Fitting a nanobody to a GIY-YIG domain protein

The chemical problem at this site is to cover aromatic and aliphatic side chains while accommodating the charged residues and backbone groups among them, which lose contact with water when buried. The target is a GIY-YIG domain-containing protein from Pseudomonadota, and the binder is a nanobody.

Target sequence: MPAKAGIHGVSDQPFAWVYILASQKSGTLYVGVTTRLIERIAEHREGRAAGFTKRYKVDRLVHLEPFGDINDAIAREKGLKKWRRAWKVELIEKGNPDWRDLWYDLNR

Starting nanobody: QVQLQESGGGLVQPGGSLRLSCAASGFTGKIWMASWVRQAPGEGREWVSSILLNIDMPYYDDSVKGRFTIARDNVKNTLYLLMDSLKSDDTAVYYCTTLYPDPATGEQKWVWGQGTQVTVSS

All structures and outcomes here come from computation, not from measurements of binding. Residues are numbered sequentially along each chain, without an antibody numbering scheme.

At the start, binder Ser35, Val37, Trp47, Thr97 and Trp110 surround target Phe15, while binder Trp32 and Met33 meet target Trp17. Each mutant is made from, and compared with, the working design, meaning the best sequence so far.

1. The change p.Asn54Tyr replaces a CDR2 asparagine that lies against target Asp105 and hydrogen-bonds to it. Predicted affinity rises, and Tyr54 enters the working design. The binder shifts, bringing Tyr54 onto target Leu102 and binder Ile55 onto target Gly95. Covering a leucine with a ring is probably worth more than the original hydrogen bond.

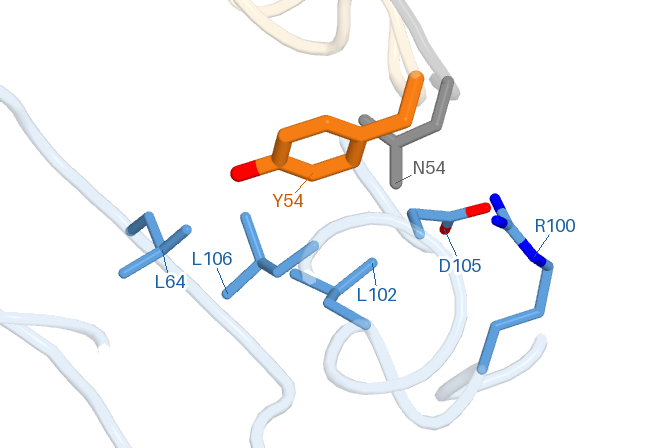
The p.Asn54Tyr site, with the old side chain gray, the new one orange, and target residues including Leu102 and Asp105 blue. Throughout, dashed lines are the polar contacts of just the one model drawn; the text goes by what most predictions agree on, which may be fewer bonds.

2. In p.Ser50His + p.Tyr59Ala, two CDR2 residues that touch target Pro66 are replaced. The pair is predicted to be harmful and is dropped. The binder can no longer be placed reliably. Crowding by histidine or loss of the tyrosine ring could be responsible, but this mutant cannot separate them.

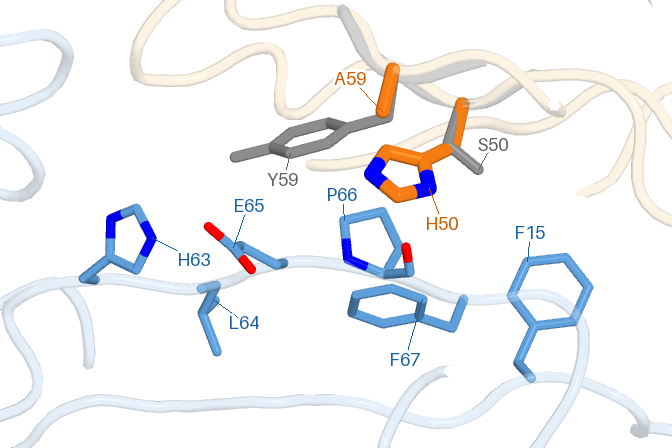
The p.Ser50His + p.Tyr59Ala mutant laid onto the earlier pose, near target Phe15, Glu65 and Pro66.

3. With p.Ile55Trp, an indole replaces the CDR2 side chain resting on target Gly95. Predicted affinity is about the same, so Ile55 stays. In a shifted pose, Trp55 reaches target Leu102, but binder Tyr54 leaves that leucine and binder Ser50 leaves target Pro66. The gain and losses seem to cancel.

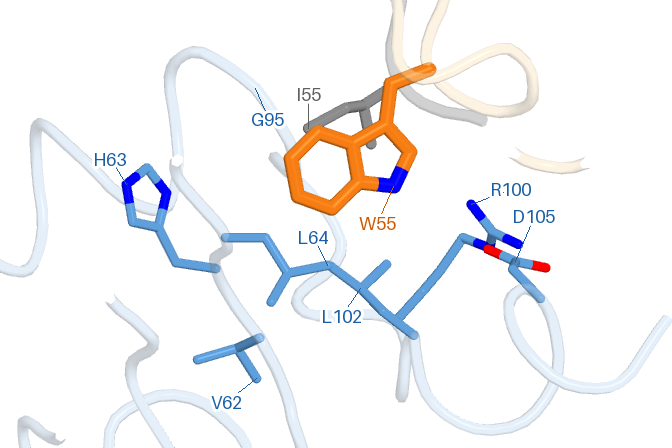
The p.Ile55Trp site with target Leu64, Gly95 and Leu102.

4. The mutant p.Gly106Gln adds a side chain where CDR3 only grazes target Asn107. It is predicted to be harmless, without benefit, and is not kept. The pose moves, but the glutamine finds no lasting partner and presumably remains in water.

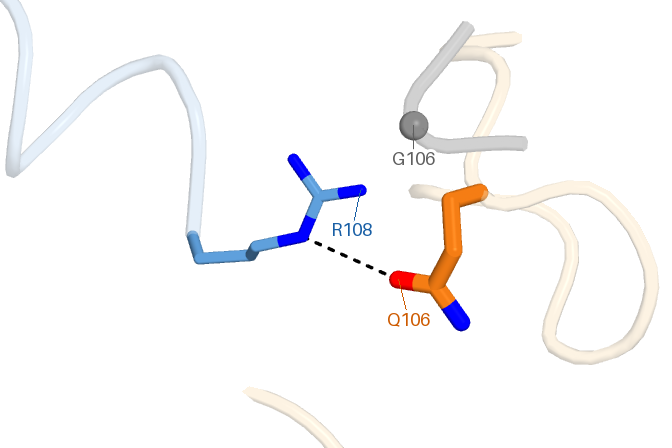
The p.Gly106Gln site beside target Arg108.

5. In p.Tyr59Val, a short, branched side chain replaces the ring lying on target Pro66. Predicted affinity falls sharply, and Tyr59 stays. No dependable pose emerges to show new contacts. Aromatic faces stack well on proline, so the likely lesson is that hydrophobicity alone cannot replace the ring's shape and reach.

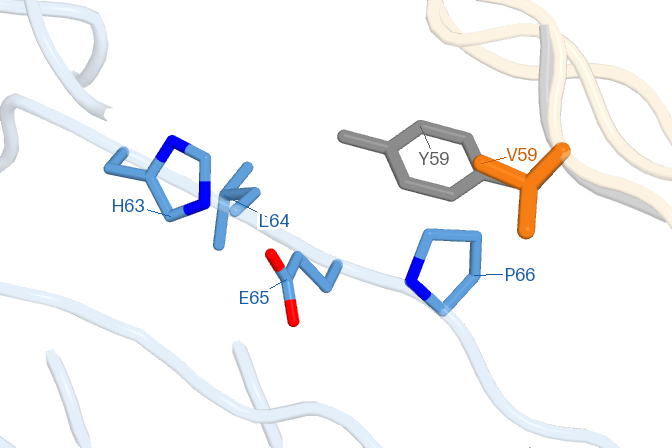
The p.Tyr59Val mutant laid onto the earlier pose, near target Leu64, Glu65 and Pro66.

6. The change p.Tyr54Arg puts a positive charge in place of the ring on target Leu102. It is expected to reduce affinity and is set aside. Arg54 settles against target Asp105 and forms a salt bridge with it. Water competes for surface charges, which may explain why this pairing does not repay the lost nonpolar contact.

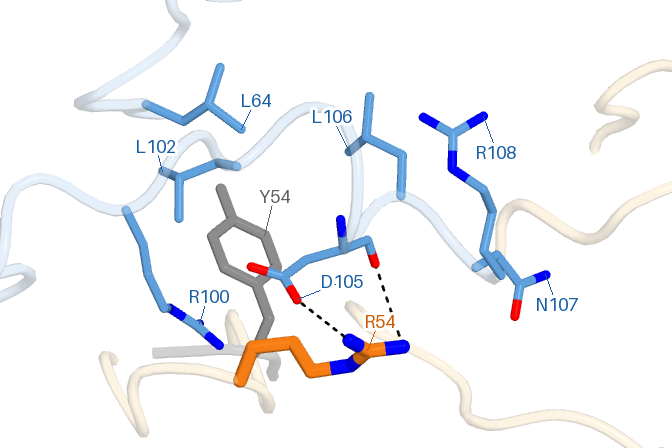
The p.Tyr54Arg site with target Arg100, Leu102 and Asp105.

7. With p.Tyr54Gln, a neutral amide replaces that same ring on target Leu102. Predicted affinity falls, so tyrosine is retained. The binder moves, with Gln54 against target Asp105 and binder Met57 against target Gly95. Asparagine, arginine and glutamine all meet the aspartate and all trail tyrosine, suggesting that the leucine is the more valuable partner.

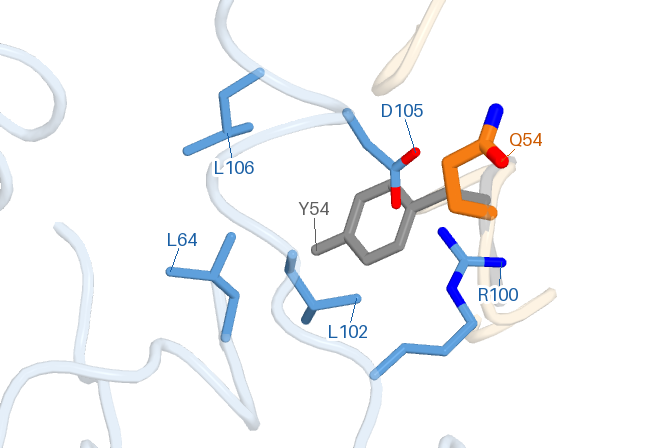
The p.Tyr54Gln site with target Leu64, Leu102 and Asp105.

8. The mutant p.Tyr59Glu exchanges the ring on target Pro66 for a carboxylate. It is predicted to be very harmful and is discarded. Its placement is too uncertain to interpret. Repulsion from target Glu65 is possible, but ring loss is the simpler inference because it also accounts for valine.

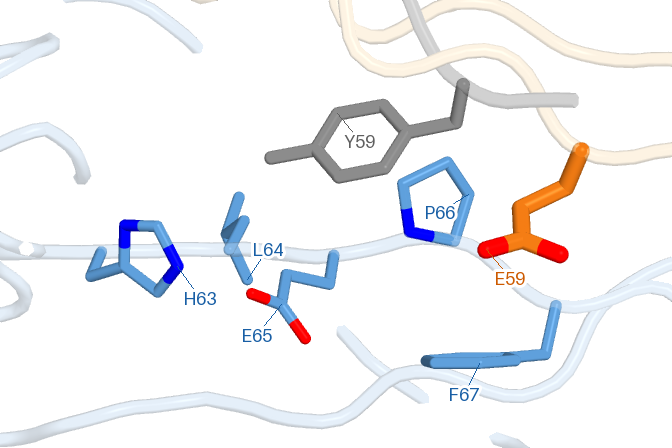
The p.Tyr59Glu site with target Glu65, Pro66 and Phe67.

9. In p.Gly106Leu + p.Trp110Tyr, CDR3 loses the glycine that brushes target Asn107 and the tryptophan on target Phe15. Together the changes are expected to enhance affinity, and both join the working design. As the pose adjusts, binder Leu106 meets target Trp103, and binder Tyr110 covers target Pro14 and Phe15. Binder Pro101 reaches target Ile38, and binder Gln108 hydrogen-bonds to target Gln13 and the Thr35 backbone, although binder Trp47 leaves target Phe67. A better-seated CDR3 is the probable reason, but neither change can be credited alone.

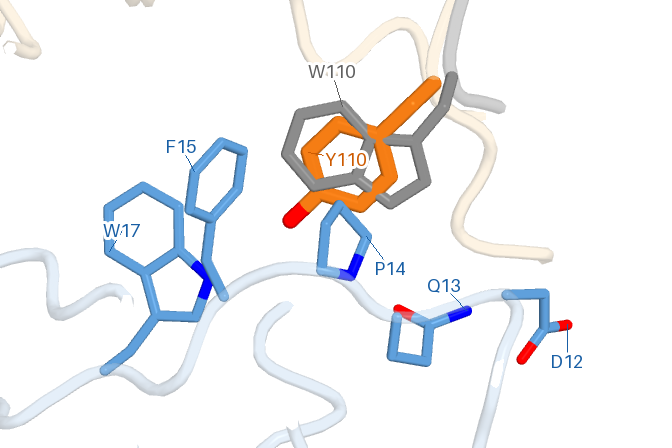
The p.Trp110Tyr site with target Pro14, Phe15 and Trp17.

10. The pair p.Leu52Glu + p.Tyr54Ala removes a leucine touching target Trp17, Leu64 and Pro66, and a tyrosine now touching target Leu102 and Asp105. Predicted affinity falls, and neither change is kept. In the altered pose, Glu52 has no stable partner and Ala54 only skims target Arg100 and Asp105. Lost nonpolar packing is the likely cost, with each change's share unknown.

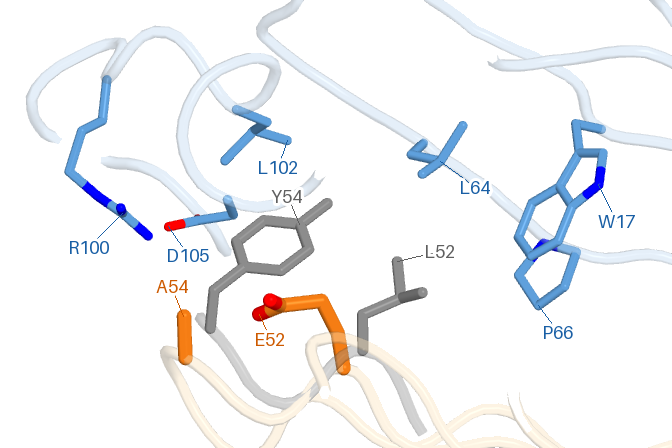
The p.Leu52Glu + p.Tyr54Ala sites with target Trp17, Leu64, Pro66 and Leu102.

11. The change p.Ile55Asn swaps the hydrocarbon on target Gly95 for an amide of similar size. Predicted affinity rises greatly, and Asn55 is carried forward. It still rests on Gly95. Elsewhere, binder Trp32 moves from target Trp17 and Leu64 to Ile38 and Trp103, binder Lys30 gains target Leu106, and binder Ser50 loses target Pro66. A small polar group may suit the accessible backbone of a glycine, but the local contact does not explain so large an effect.

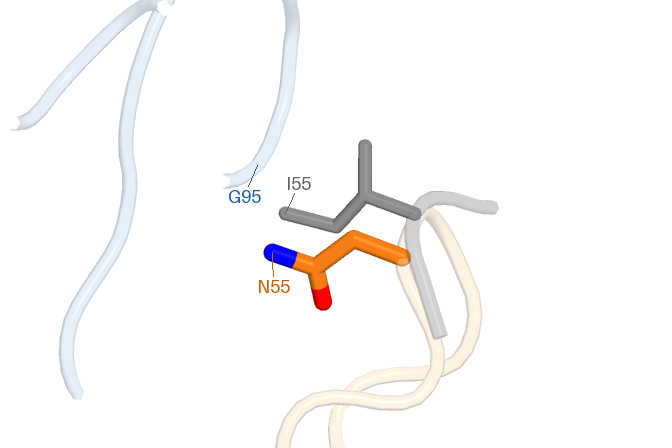
The p.Ile55Asn site beside target Gly95.

12. In p.Pro103Arg, arginine replaces a CDR3 proline that has no persistent contact with the target. Expected affinity hardly moves, and proline stays. Arg103 also lacks a partner, which probably explains the indifference. Binder Tyr95 and Trp112 pick up target Pro2, while binder Leu106 lets go of target Asn107.

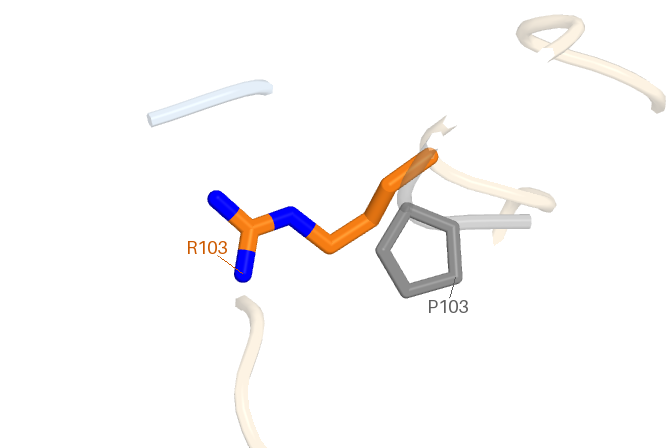
The p.Pro103Arg site, with no target residue near enough to draw.

13. The mutant p.Ser35Tyr enlarges a small CDR1 residue next to target Phe15. This is predicted to be harmful, so serine remains. Tyr35 touches target Phe15 and Trp17, but the binder shifts. Despite some new contacts elsewhere, binder Trp32 loses target Ile38 and Trp103, and binder Lys30 loses target Leu106. The ring may act as a wedge, adding local contact at its neighbours' expense.

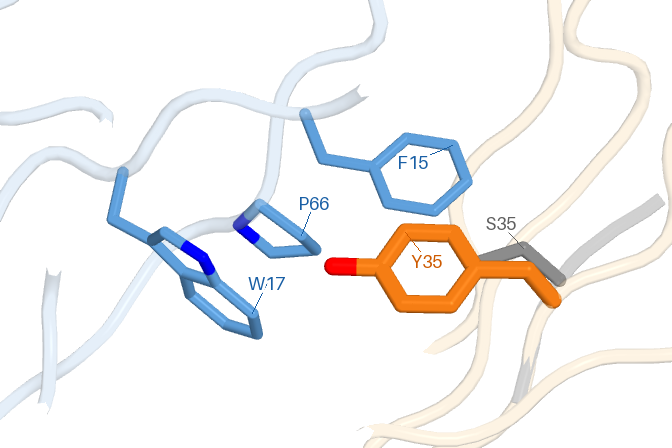
The p.Ser35Tyr site with target Phe15, Trp17 and Pro66.

14. The combination p.Met57Leu + p.Pro103Arg replaces a CDR2 methionine lying on target Lys94, along with the unengaged proline. It is predicted to be harmless but no better, and is not adopted. Leu57 makes no lasting contact, while Arg103 hydrogen-bonds to the backbone of target Arg108. Binder Tyr59 loses target Glu65, and binder Leu106 loses target Asn107. These contacts may be minor, or may offset one another.

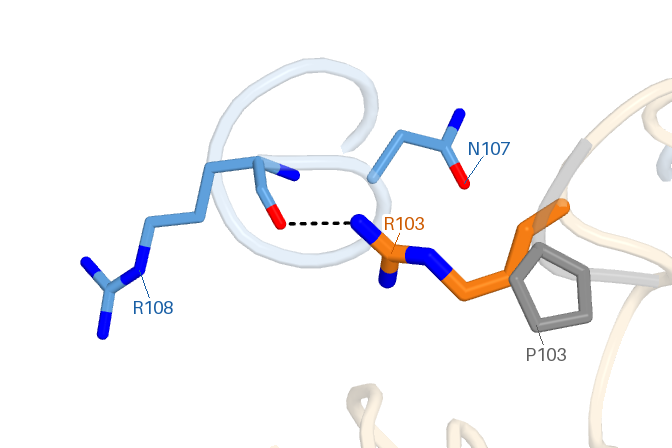
The p.Pro103Arg site with target Asn107 and Arg108.

15. With p.Asn55Gln, the side chain on target Gly95 grows by one methylene. Affinity is expected to fall, and Asn55 is retained. Gln55 makes only glancing contact with the glycine, although binder Tyr59 gains a hydrogen bond to the backbone of target Leu64. Since both residues are amides, length appears to matter as well as polarity.

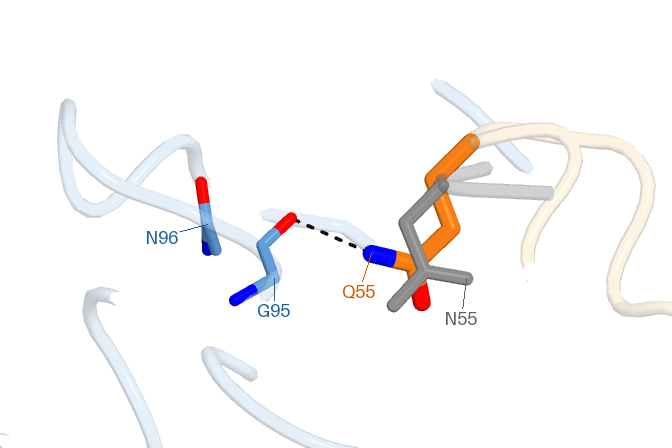
The p.Asn55Gln site with target Gly95 and Asn96.

16. The change p.Thr97Asp introduces a charge at the base of CDR3, where threonine meets target Phe15. Predicted affinity falls, so threonine stays. Asp97 merely brushes target Gln13, and in the shifted pose binder Lys30, Met33 and Ser35 lose target Leu106, Pro66 and Phe15, respectively. Binder Asp62 also nears the like charge of target Asp72. A carboxylate is probably too costly to bury beside the phenyl ring.

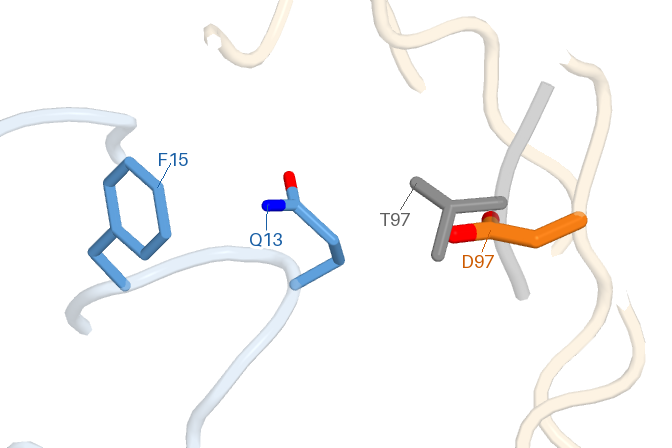
The p.Thr97Asp site with target Gln13 and Phe15.

The best design overall carries p.Asn54Tyr + p.Ile55Asn + p.Gly106Leu + p.Trp110Tyr. Its predicted affinity is far above that of the start, and its interface is modelled with confidence.

Final nanobody: QVQLQESGGGLVQPGGSLRLSCAASGFTGKIWMASWVRQAPGEGREWVSSILLYNDMPYYDDSVKGRFTIARDNVKNTLYLLMDSLKSDDTAVYYCTTLYPDPATLEQKYVWGQGTQVTVSS

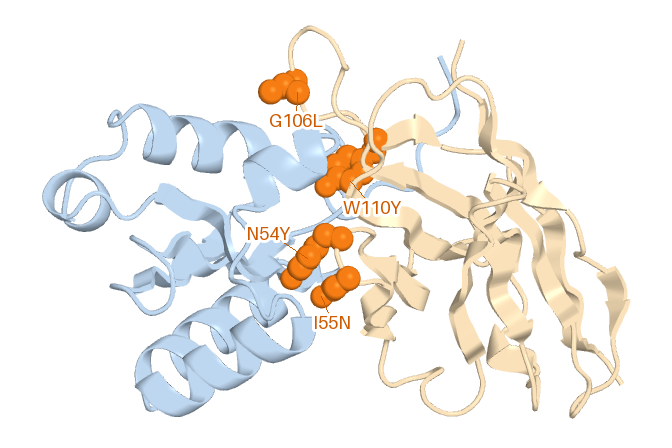
The whole final complex, with the target pale blue, the binder pale orange, and side chains that differ from the start as orange spheres.

The predictions favor a snug, uncharged enclosure for target Phe15, built from binder Met33, Ser35, Val37, Trp47, Thr97 and Tyr110. In CDR2, they favor an aromatic ring at 59 against target Pro66, another at 54 against target Leu102, and a short amide at 55 beside target Gly95. Nonpolar binder Leu52 covers target Trp17, Leu64 and Pro66, though it is never varied alone.

In CDR3, binder Leu106 and Tyr110 are favored as a pair, reaching target Trp103 and Pro14. Binder Trp32 and Gln108 add packing around target Ile38 and hydrogen bonds to the target backbone, but their importance is untested. The substitutions tried at binder positions 57 and 103 make little difference.

The predictions argue against removing the ring at binder position 59, above all, and against bulk at 35, a negative charge at 97, a longer amide at 55, or trading the ring at 54 for a polar contact with target Asp105.